In silico variants of a nanobody against a MarR-family transcriptional regulator from Brevundimonas

The target was a DNA-binding transcriptional regulator of the MarR family from Brevundimonas, and the binder was a nanobody (VHH) of 125 residues. No laboratory measurement was made: every structure was computed, and each effect was called from how confidently a structure prediction model rated the interface. Whether any of these designs truly binds is unknown. Each variant was built on the working design, meaning the best-ranked design up to that point.

Target sequence: MAYDATTGAAPRRSRRRNALLEALELFRAADPNVRLSTVLAFLYLCENEGFCISELAAASGMTLATASRASRSLIAPGAPGALAPALGLAELRPLGKVRALHLSPAGRDLRDRLDATIVQATTII

Starting design: QVQLVESGGGSVQAGGSLRLSCAASGYTDRIIYMGWFRQAPGKEREGVAALRVFVEITYYADSVKGRFTVSLDNAKNTVYLQMNSLKPEDTALYYCAASVRPISITLRPEEYDYWGQGTQVTVSA

Predicted complex (target, then binder):
């Protein structure tokens, strides 16, 4: 193996996957056709839980329609408003007259796997 | 990307009222929080009042609750601070601030991305 996850830093002559590629592969494993907007929405949620869809749009620069679609792709299959394939990486909770996004247990798992991938990388690209 | 200009400062006698205005320009659709902060000579900048724009939730320092009201005119991208029952202790340079990110501690100056130049409020006994 070009990179040994147990030791992390051993010098190697073989090439290793860069951190960005490995992170994107984790998203592709969750949804082979995942949109960039869904990936970004999840990553914004990892930085700050508890924003509503309008705040996601403002923070990310997405249109409200794009942020709504991304949010609905992140919540659990069968949840009200879920958009297939709904990944179950987020949950909606009440916030005044709107609802706010929070990480689900599966979303926290993915965040932790993304963190591990980046921390163990020797290069990003 | 966001510019903030305060106005409405001045001198009043104790018990009087002032209304501060903060006009926002630039990429104002990215603003998630708007806040008012103040700094008296020899003291650290402190939070006075804030508004979470998209959900219309207001926040106040204990020292101003019931006397100050923050409000927003979305059409003009302008936040107001109505200051009633002013006291000499309210004398300070008042700053408008904006955040384009979700924030945890709403009246903490370090959470805000953009700042105005300030407008002086002087309250005489």
């Amino acid at each position: 193996m070009a990179y040994d996850a147990t030791t992390g830093a051993a010098p190697r002559r073989s090439r290793r996957r860069n951190a960005l590629l490995e992170a994107l592969e984790l998203f592709r494993a969750a949804d082979p056709n995942v949109r960039l907007s869904t990936v970004l929405a999840f990553l914004y949620l990892c930085e700050n839980e508890g924003f509503c869809i309008s705040e996601l749009a403002a923070a990310s620069g997405m249109t409200l329609a794009t942020a709504s679609r991304a949010s609905r792709s992140l919540i659990a299959p069968g949840a009200p408003g879920a958009l297939a394939p709904a990944l179950g990486l987020a949950e909606l909770r009440p916030l005044g007259k709107v609802r706010a996004l929070h990480l689900s247990p599966a979303g926290r798992d993915l965040r932790d796997r993304l963190d591990a991938t980046i921390v163990q990388a020797t290069t990003i690209i | 990307q966001v510019q903030l200009v305060e106005s409405g400062g001045g001198s009043v006698q104790a018990g009087g009222s002032l209304r501060l205005s903060c006009a926002a320009s630039g990429y104002t659709d990215r603003i998630i929080y708007m806040g008012w902060f103040r700094q008296a000579p020899g003291k650290e900048r402190e939070g006075v009042a804030a508004l979470r724009v998209f959900v219309e939730i207001t926040y106040y320092a204990d020292s101003v609750k019931g006397r100050f009201t923050v409000s927003l005119d979305n059409a003009k991208n302008t936040v107001y601070l109505q200051m009633n029952s002013l006291k000499p202790e309210d004398t300070a340079l008042y700053y408008c601030a904006a955040s384009v990110r979700p924030i945890s501690i709403t009246l903490r100056p370090e959470e805000y991305d953009y700042w105005g130049q300030g407008t002086q409020v002087t309250v005489s006994a």

In the starting model, the nanobody used all three of its variable loops. In CDR1, Arg30 hydrogen-bonded to the backbone of target residues Ala58 and Ala59, and Ile32 packed against Glu55 and Ala59, all on a helix. In CDR2, Arg52 formed a salt bridge with target Glu55 and a hydrogen bond to the backbone of Gly50, Phe54 lay on Ser54, Glu55 and Ala58, and Val55 rested on the strand residue Leu95. In CDR3, Pro102 packed on Asn48 and Phe51 in a target loop.

The first variant combined M34R in CDR1, F54H in CDR2 and E111D in CDR3. It was predicted to bind better than the starting design and became the working design. Neither position 34 nor position 111 had a steady target contact before or after. At position 54, phenylalanine had packed on target Ser54, Glu55 and Ala58; histidine kept the first two and added a hydrogen bond to Ser54. A polar ring may suit this polar patch, although the three changes were not separated here.

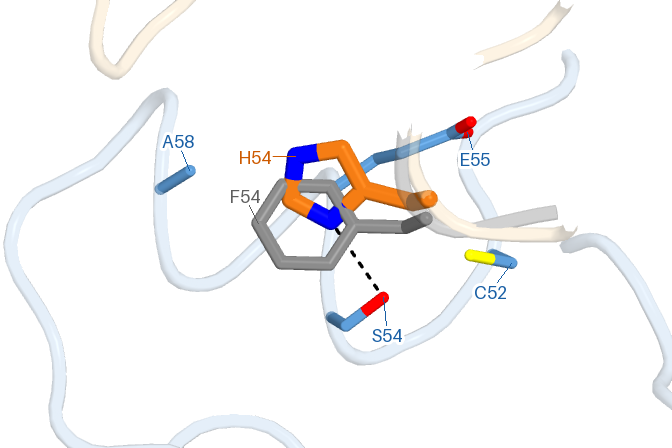
Close-up of F54H with the old side chain in gray, the new one in orange and target residues Cys52, Ser54, Glu55 and Ala58 in blue. Here and below, any dashes link polar atoms that lie close in one sampled model; the discussion ignores those that don't recur across predictions.

The next variant carried D29F and I32Q in CDR1 with R101Y in CDR3. It ranked far lower than the working design and was dropped. Before the changes, Asp29 made only marginal contact with target Ala58, Ile32 packed on Phe51 and Glu55, and Arg101 lay against Asn48. The model could not place the variant reliably, so its new contacts cannot be read. Exchanging nonpolar Ile32 for polar glutamine may have contributed, but the three changes cannot be told apart.

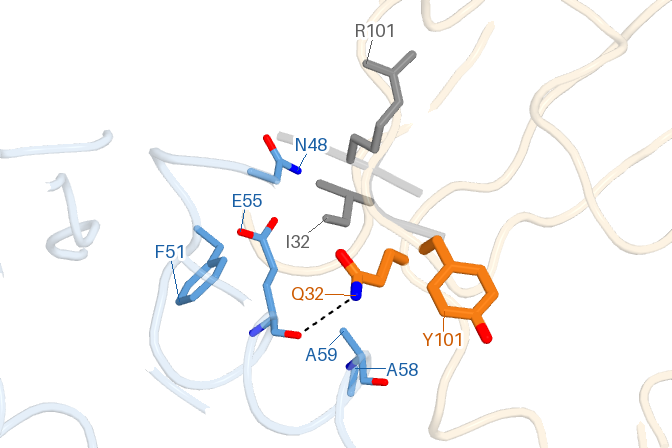
Close-up of I32Q and R101Y with target residues Asn48, Phe51, Glu55, Ala58 and Ala59.

H54G was then tried alone in CDR2. It was predicted to destabilize the complex strongly, and the working design kept His54. That histidine had hydrogen-bonded to target Ser54 and packed on Ser54 and Glu55. Glycine has no side chain with which to replace either interaction, which probably explains much of the drop, though the variant's own placement was too uncertain to interpret.

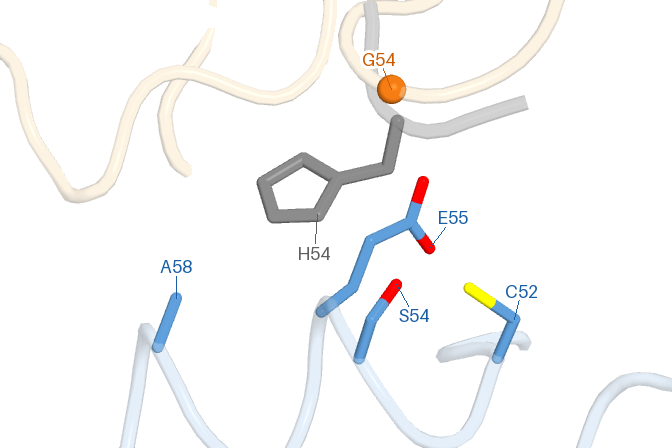
Close-up of H54G, laid onto the earlier design's pose, with target residues Cys52, Ser54, Glu55 and Ala58.

A four-change variant followed: I32N, R52Q, V55Y and P102K. It greatly underperformed the working design in silico and was not carried forward. Arg52 had held target Glu55 through a salt bridge, bonded to the Gly50 backbone and packed on Leu95; Pro102 had covered Asn48, Glu49, Gly50 and Phe51. Ile32 had packed on Phe51 and Glu55, while Val55 only grazed Cys52, Leu95 and Val98. Glutamine is uncharged and cannot form the salt bridge, a plausible part of the loss, but no single change can be blamed and no dependable pose emerged.

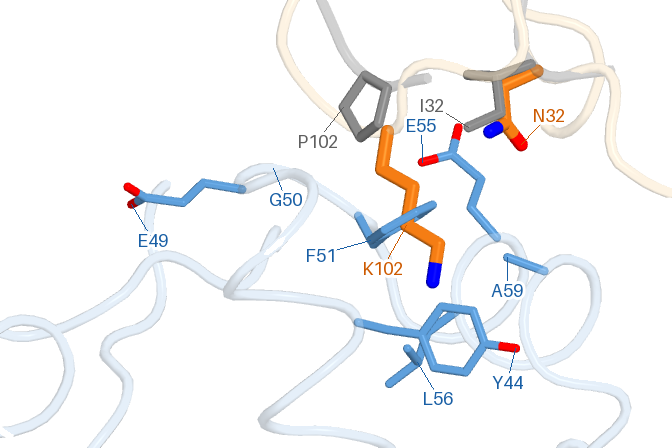
Close-up of P102K and I32N, laid onto the earlier design's pose, with target residues Tyr44, Glu49, Gly50, Phe51, Glu55, Leu56 and Ala59.

Another combination brought together I32P, R52T, I57L and P102F. This variant was expected to be a far weaker binder, so the working design stood. Three of the positions were those with the substantial contacts just described; the fourth, Ile57 in CDR2, made slight contact with target Leu95 and Gly96. Threonine, like glutamine, lacks the charge needed to pair with Glu55. That may have mattered, yet the effects remain entangled, and the predicted pose was too unsure to show what replaced the old contacts.

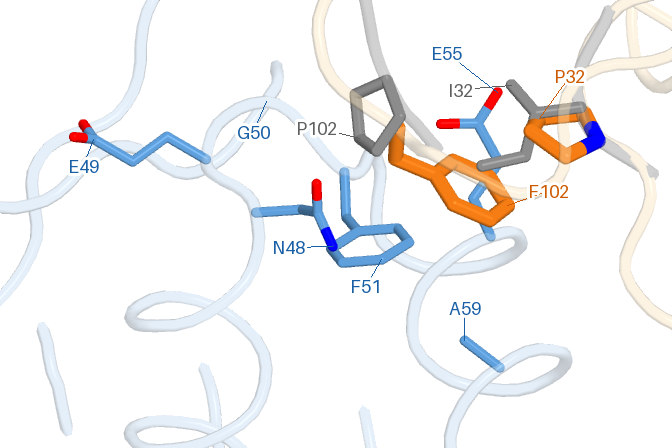
Close-up of P102F and I32P, laid onto the earlier design's pose, with target residues Asn48, Glu49, Gly50, Phe51, Glu55 and Ala59.

H54F, a single change, restored the starting design's residue at position 54. The variant ranked lower than the working design, and His54 was retained. Phenylalanine still packed on target Ser54 and Glu55 and added Ala58, which Ile32 now touched as well, but the hydrogen bond to Ser54 was gone. More packing therefore did not mean a better rank. A large nonpolar ring may simply suit polar Ser54 and charged Glu55 less well than histidine does.

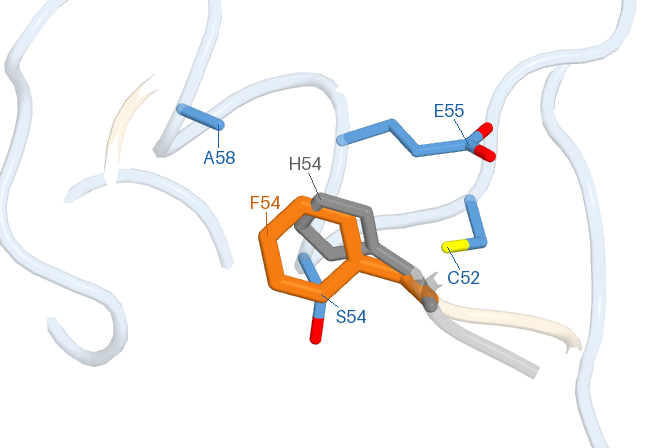
Close-up of H54F with target residues Cys52, Ser54, Glu55 and Ala58.

I32V, V55Y and R101N were combined next. The variant was predicted to bind much worse, and none of its changes was kept. Ile32 had packed on target Phe51 and Glu55, Arg101 on Asn48, and Val55 had touched Cys52, Leu95 and Val98 only lightly. Tyrosine is much larger than valine and may have been hard to fit at position 55. The model gave no trustworthy arrangement to test that idea, and the other two changes could equally be responsible.

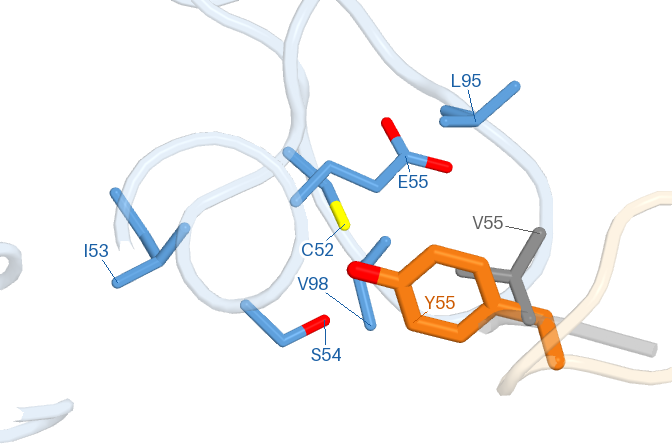
Close-up of V55Y, laid onto the earlier design's pose, with target residues Cys52, Ile53, Ser54, Glu55, Leu95 and Val98.

The following variant joined V55P in CDR2 to R101G and P102S in CDR3. It ranked far below the working design, which stayed unchanged. Pro102 had packed across target residues Asn48 to Phe51, with Arg101 also on Asn48. Serine and glycine offer less nonpolar surface to this loop, which may have weakened the CDR3 contact. Without a confident placement, the share due to V55P is unknown.

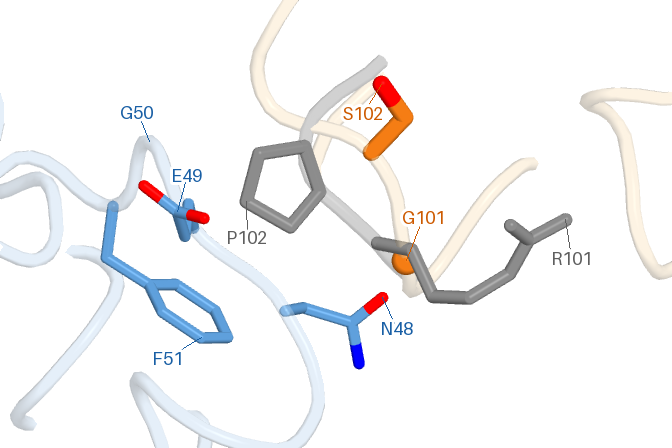
Close-up of P102S and R101G, laid onto the earlier design's pose, with target residues Asn48, Glu49, Gly50 and Phe51.

D29K was a lone change in CDR1. It outperformed the working design in silico and was carried forward. The change reversed the side chain's charge, yet both aspartate and lysine made only a glancing contact with target Ala58. The listed contacts do not explain the gain.

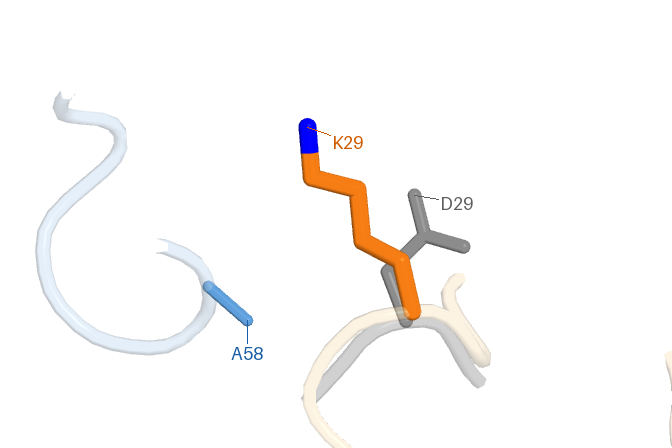
Close-up of D29K with target residue Ala58.

With Lys29 in place, a variant changed three CDR1 residues: K29G, R30Y and I32Y. It was predicted to destabilize the complex markedly, and the working design kept all three original residues. Arg30 had hydrogen-bonded to the backbone of target Ala59; Tyr30 lost that bond but packed on Glu55, Ala58 and Ala59. Tyr32 still packed on Phe51 and Glu55, whereas Gly29 touched nothing steadily. In CDR3, Arg101 lost its packing on Asn48 and Pro102 its packing on Glu49. Two bulky aromatic residues in CDR1 may have disturbed the rest of the interface.

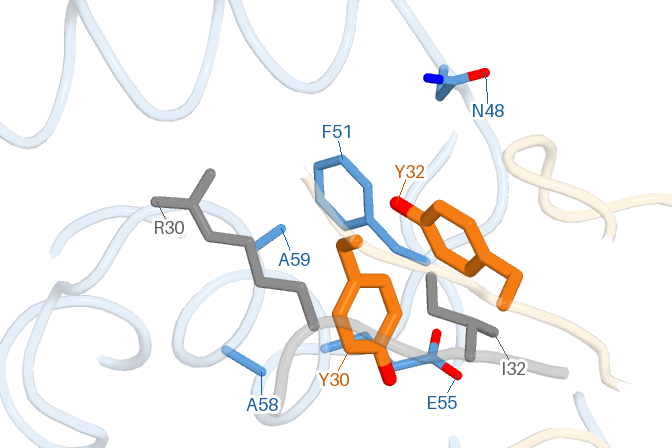
Close-up of I32Y and R30Y with target residues Asn48, Phe51, Glu55, Ala58 and Ala59.

Four CDR3 changes came together next: P102V, I103R, T106P and R108Q. The variant was expected to be a stronger binder and became the working design. Val102 packed on the same target residues as proline had, Asn48, Glu49, Gly50 and Phe51, and its backbone gained a hydrogen bond to Asn48. The backbone of Val100 gained one too, while Arg101 lost its packing there. Positions 103, 106 and 108 had no steady target contact before or after. A small nonpolar residue at 102 appears to suit this loop, but the gain belongs to the set of four.

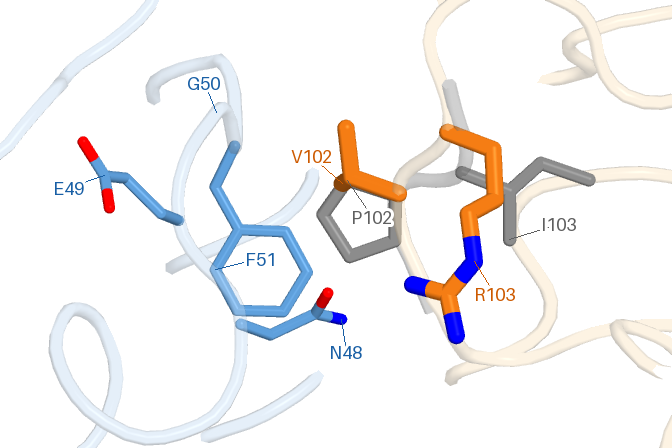
Close-up of P102V and I103R with target residues Asn48, Glu49, Gly50 and Phe51.

R30M, H54G and I57T formed the next variant. It ranked far lower, and its changes were discarded. Met30 packed on target Ala59 just as Arg30 now did. Gly54 lost the hydrogen bond to Ser54 and kept only faint contacts, Thr57 lost the packing that Ile57 had made on Leu95, and Arg52 also came away from Leu95. The missing side chain at position 54 is a likely contributor, since H54G alone had also fared badly, but the share of I57T is not isolated.

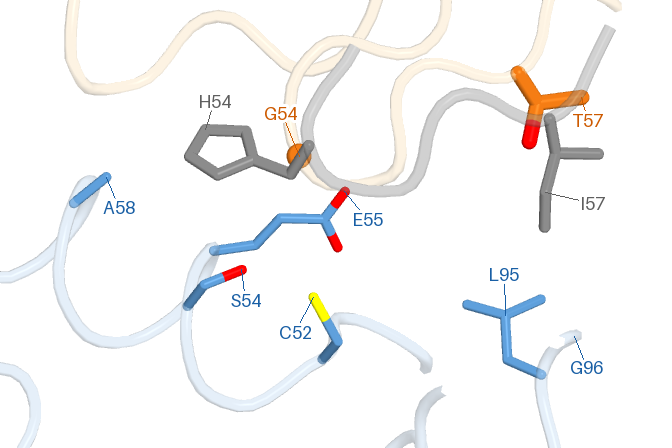
Close-up of H54G and I57T with target residues Cys52, Ser54, Glu55, Ala58, Leu95 and Gly96.

V53R and H54A in CDR2 were then joined by V100F in CDR3. The variant ranked level with the working design, which was left as it was. Ala54 lost the hydrogen bond to target Ser54 and packed only on Glu55. Residue 53 had no steady contact in either form, and the backbone bond from residue 100 to Asn48 survived the switch to phenylalanine, as a bond not made by the side chain might. Either a small side chain at 54 is tolerated, or the other changes offset its cost.

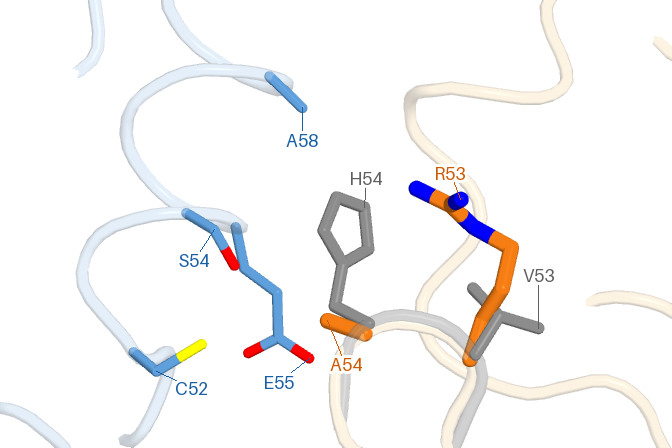
Close-up of H54A and V53R with target residues Cys52, Ser54, Glu55 and Ala58.

I32V, R52G and V100T made up another combination. It was predicted to bind far worse, and the working design was kept. Arg52 had supplied the salt bridge to target Glu55, the bond to the Gly50 backbone and packing on Leu95, while Ile32 had packed on Glu55. Glycine can offer none of the side-chain contacts of arginine, a probable factor, although the pose was unreliable and the changes were not tested apart.

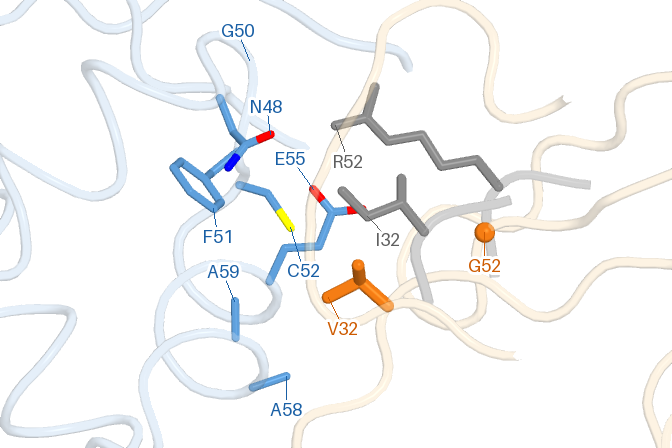
Close-up of R52G and I32V with target residues Asn48, Gly50, Phe51, Cys52, Glu55, Ala58 and Ala59.

I32S was tested by itself in CDR1. It heavily underperformed the working design in silico and was rejected. Serine lost the packing that isoleucine had made on target Glu55; Val102 also lost Glu49, while Val55 gained packing on Cys52. A small polar side chain probably cannot replace the nonpolar bulk of isoleucine here.

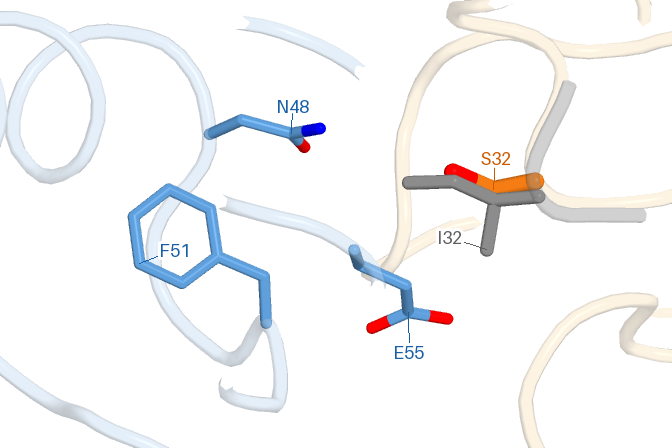
Close-up of I32S with target residues Asn48, Phe51 and Glu55.

The best-ranked design was therefore the one that carried M34R, F54H, E111D, D29K, P102V, I103R, T106P and R108Q. It ranked far higher than the starting design, and its interface was modelled with confidence.

Final design: QVQLVESGGGSVQAGGSLRLSCAASGYTKRIIYRGWFRQAPGKEREGVAALRVHVEITYYADSVKGRFTVSLDNAKNTVYLQMNSLKPEDTALYYCAASVRVRSIPLQPEDYDYWGQGTQVTVSA

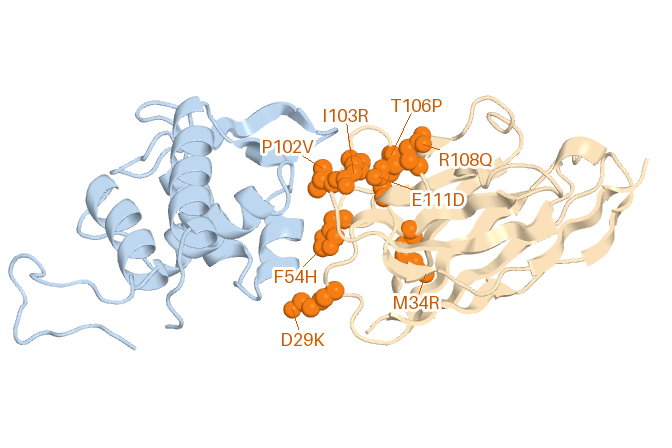
The whole final complex, with the target in pale blue, the binder in pale orange and the side chains that differ from the start as orange spheres.

Taken together, the predictions favored a binder that grips target Glu55 and its surroundings from CDR1 and CDR2 while CDR3 covers the loop from Asn48 to Phe51. At position 32 they favored isoleucine: serine alone was far worse, and every other replacement sat in a variant that failed. At position 52 they favored arginine, whose positive charge pairs with Glu55, though its replacements were never tested alone. At position 54, histidine ranked above phenylalanine and far above glycine in single changes, while alanine held level only alongside other changes, so the hydrogen bond to Ser54 may help without being essential. At position 102, a small nonpolar residue looked suitable; valine came with a gain, while lysine, phenylalanine and serine appeared only in failed combinations. Lysine was favored over aspartate at position 29, for reasons the contacts do not show. Keeping valine at 55 and isoleucine at 57 looked prudent, but the evidence there is indirect. Above all, the predictions advised against removing the side chain at 54 or putting a small polar one at 32.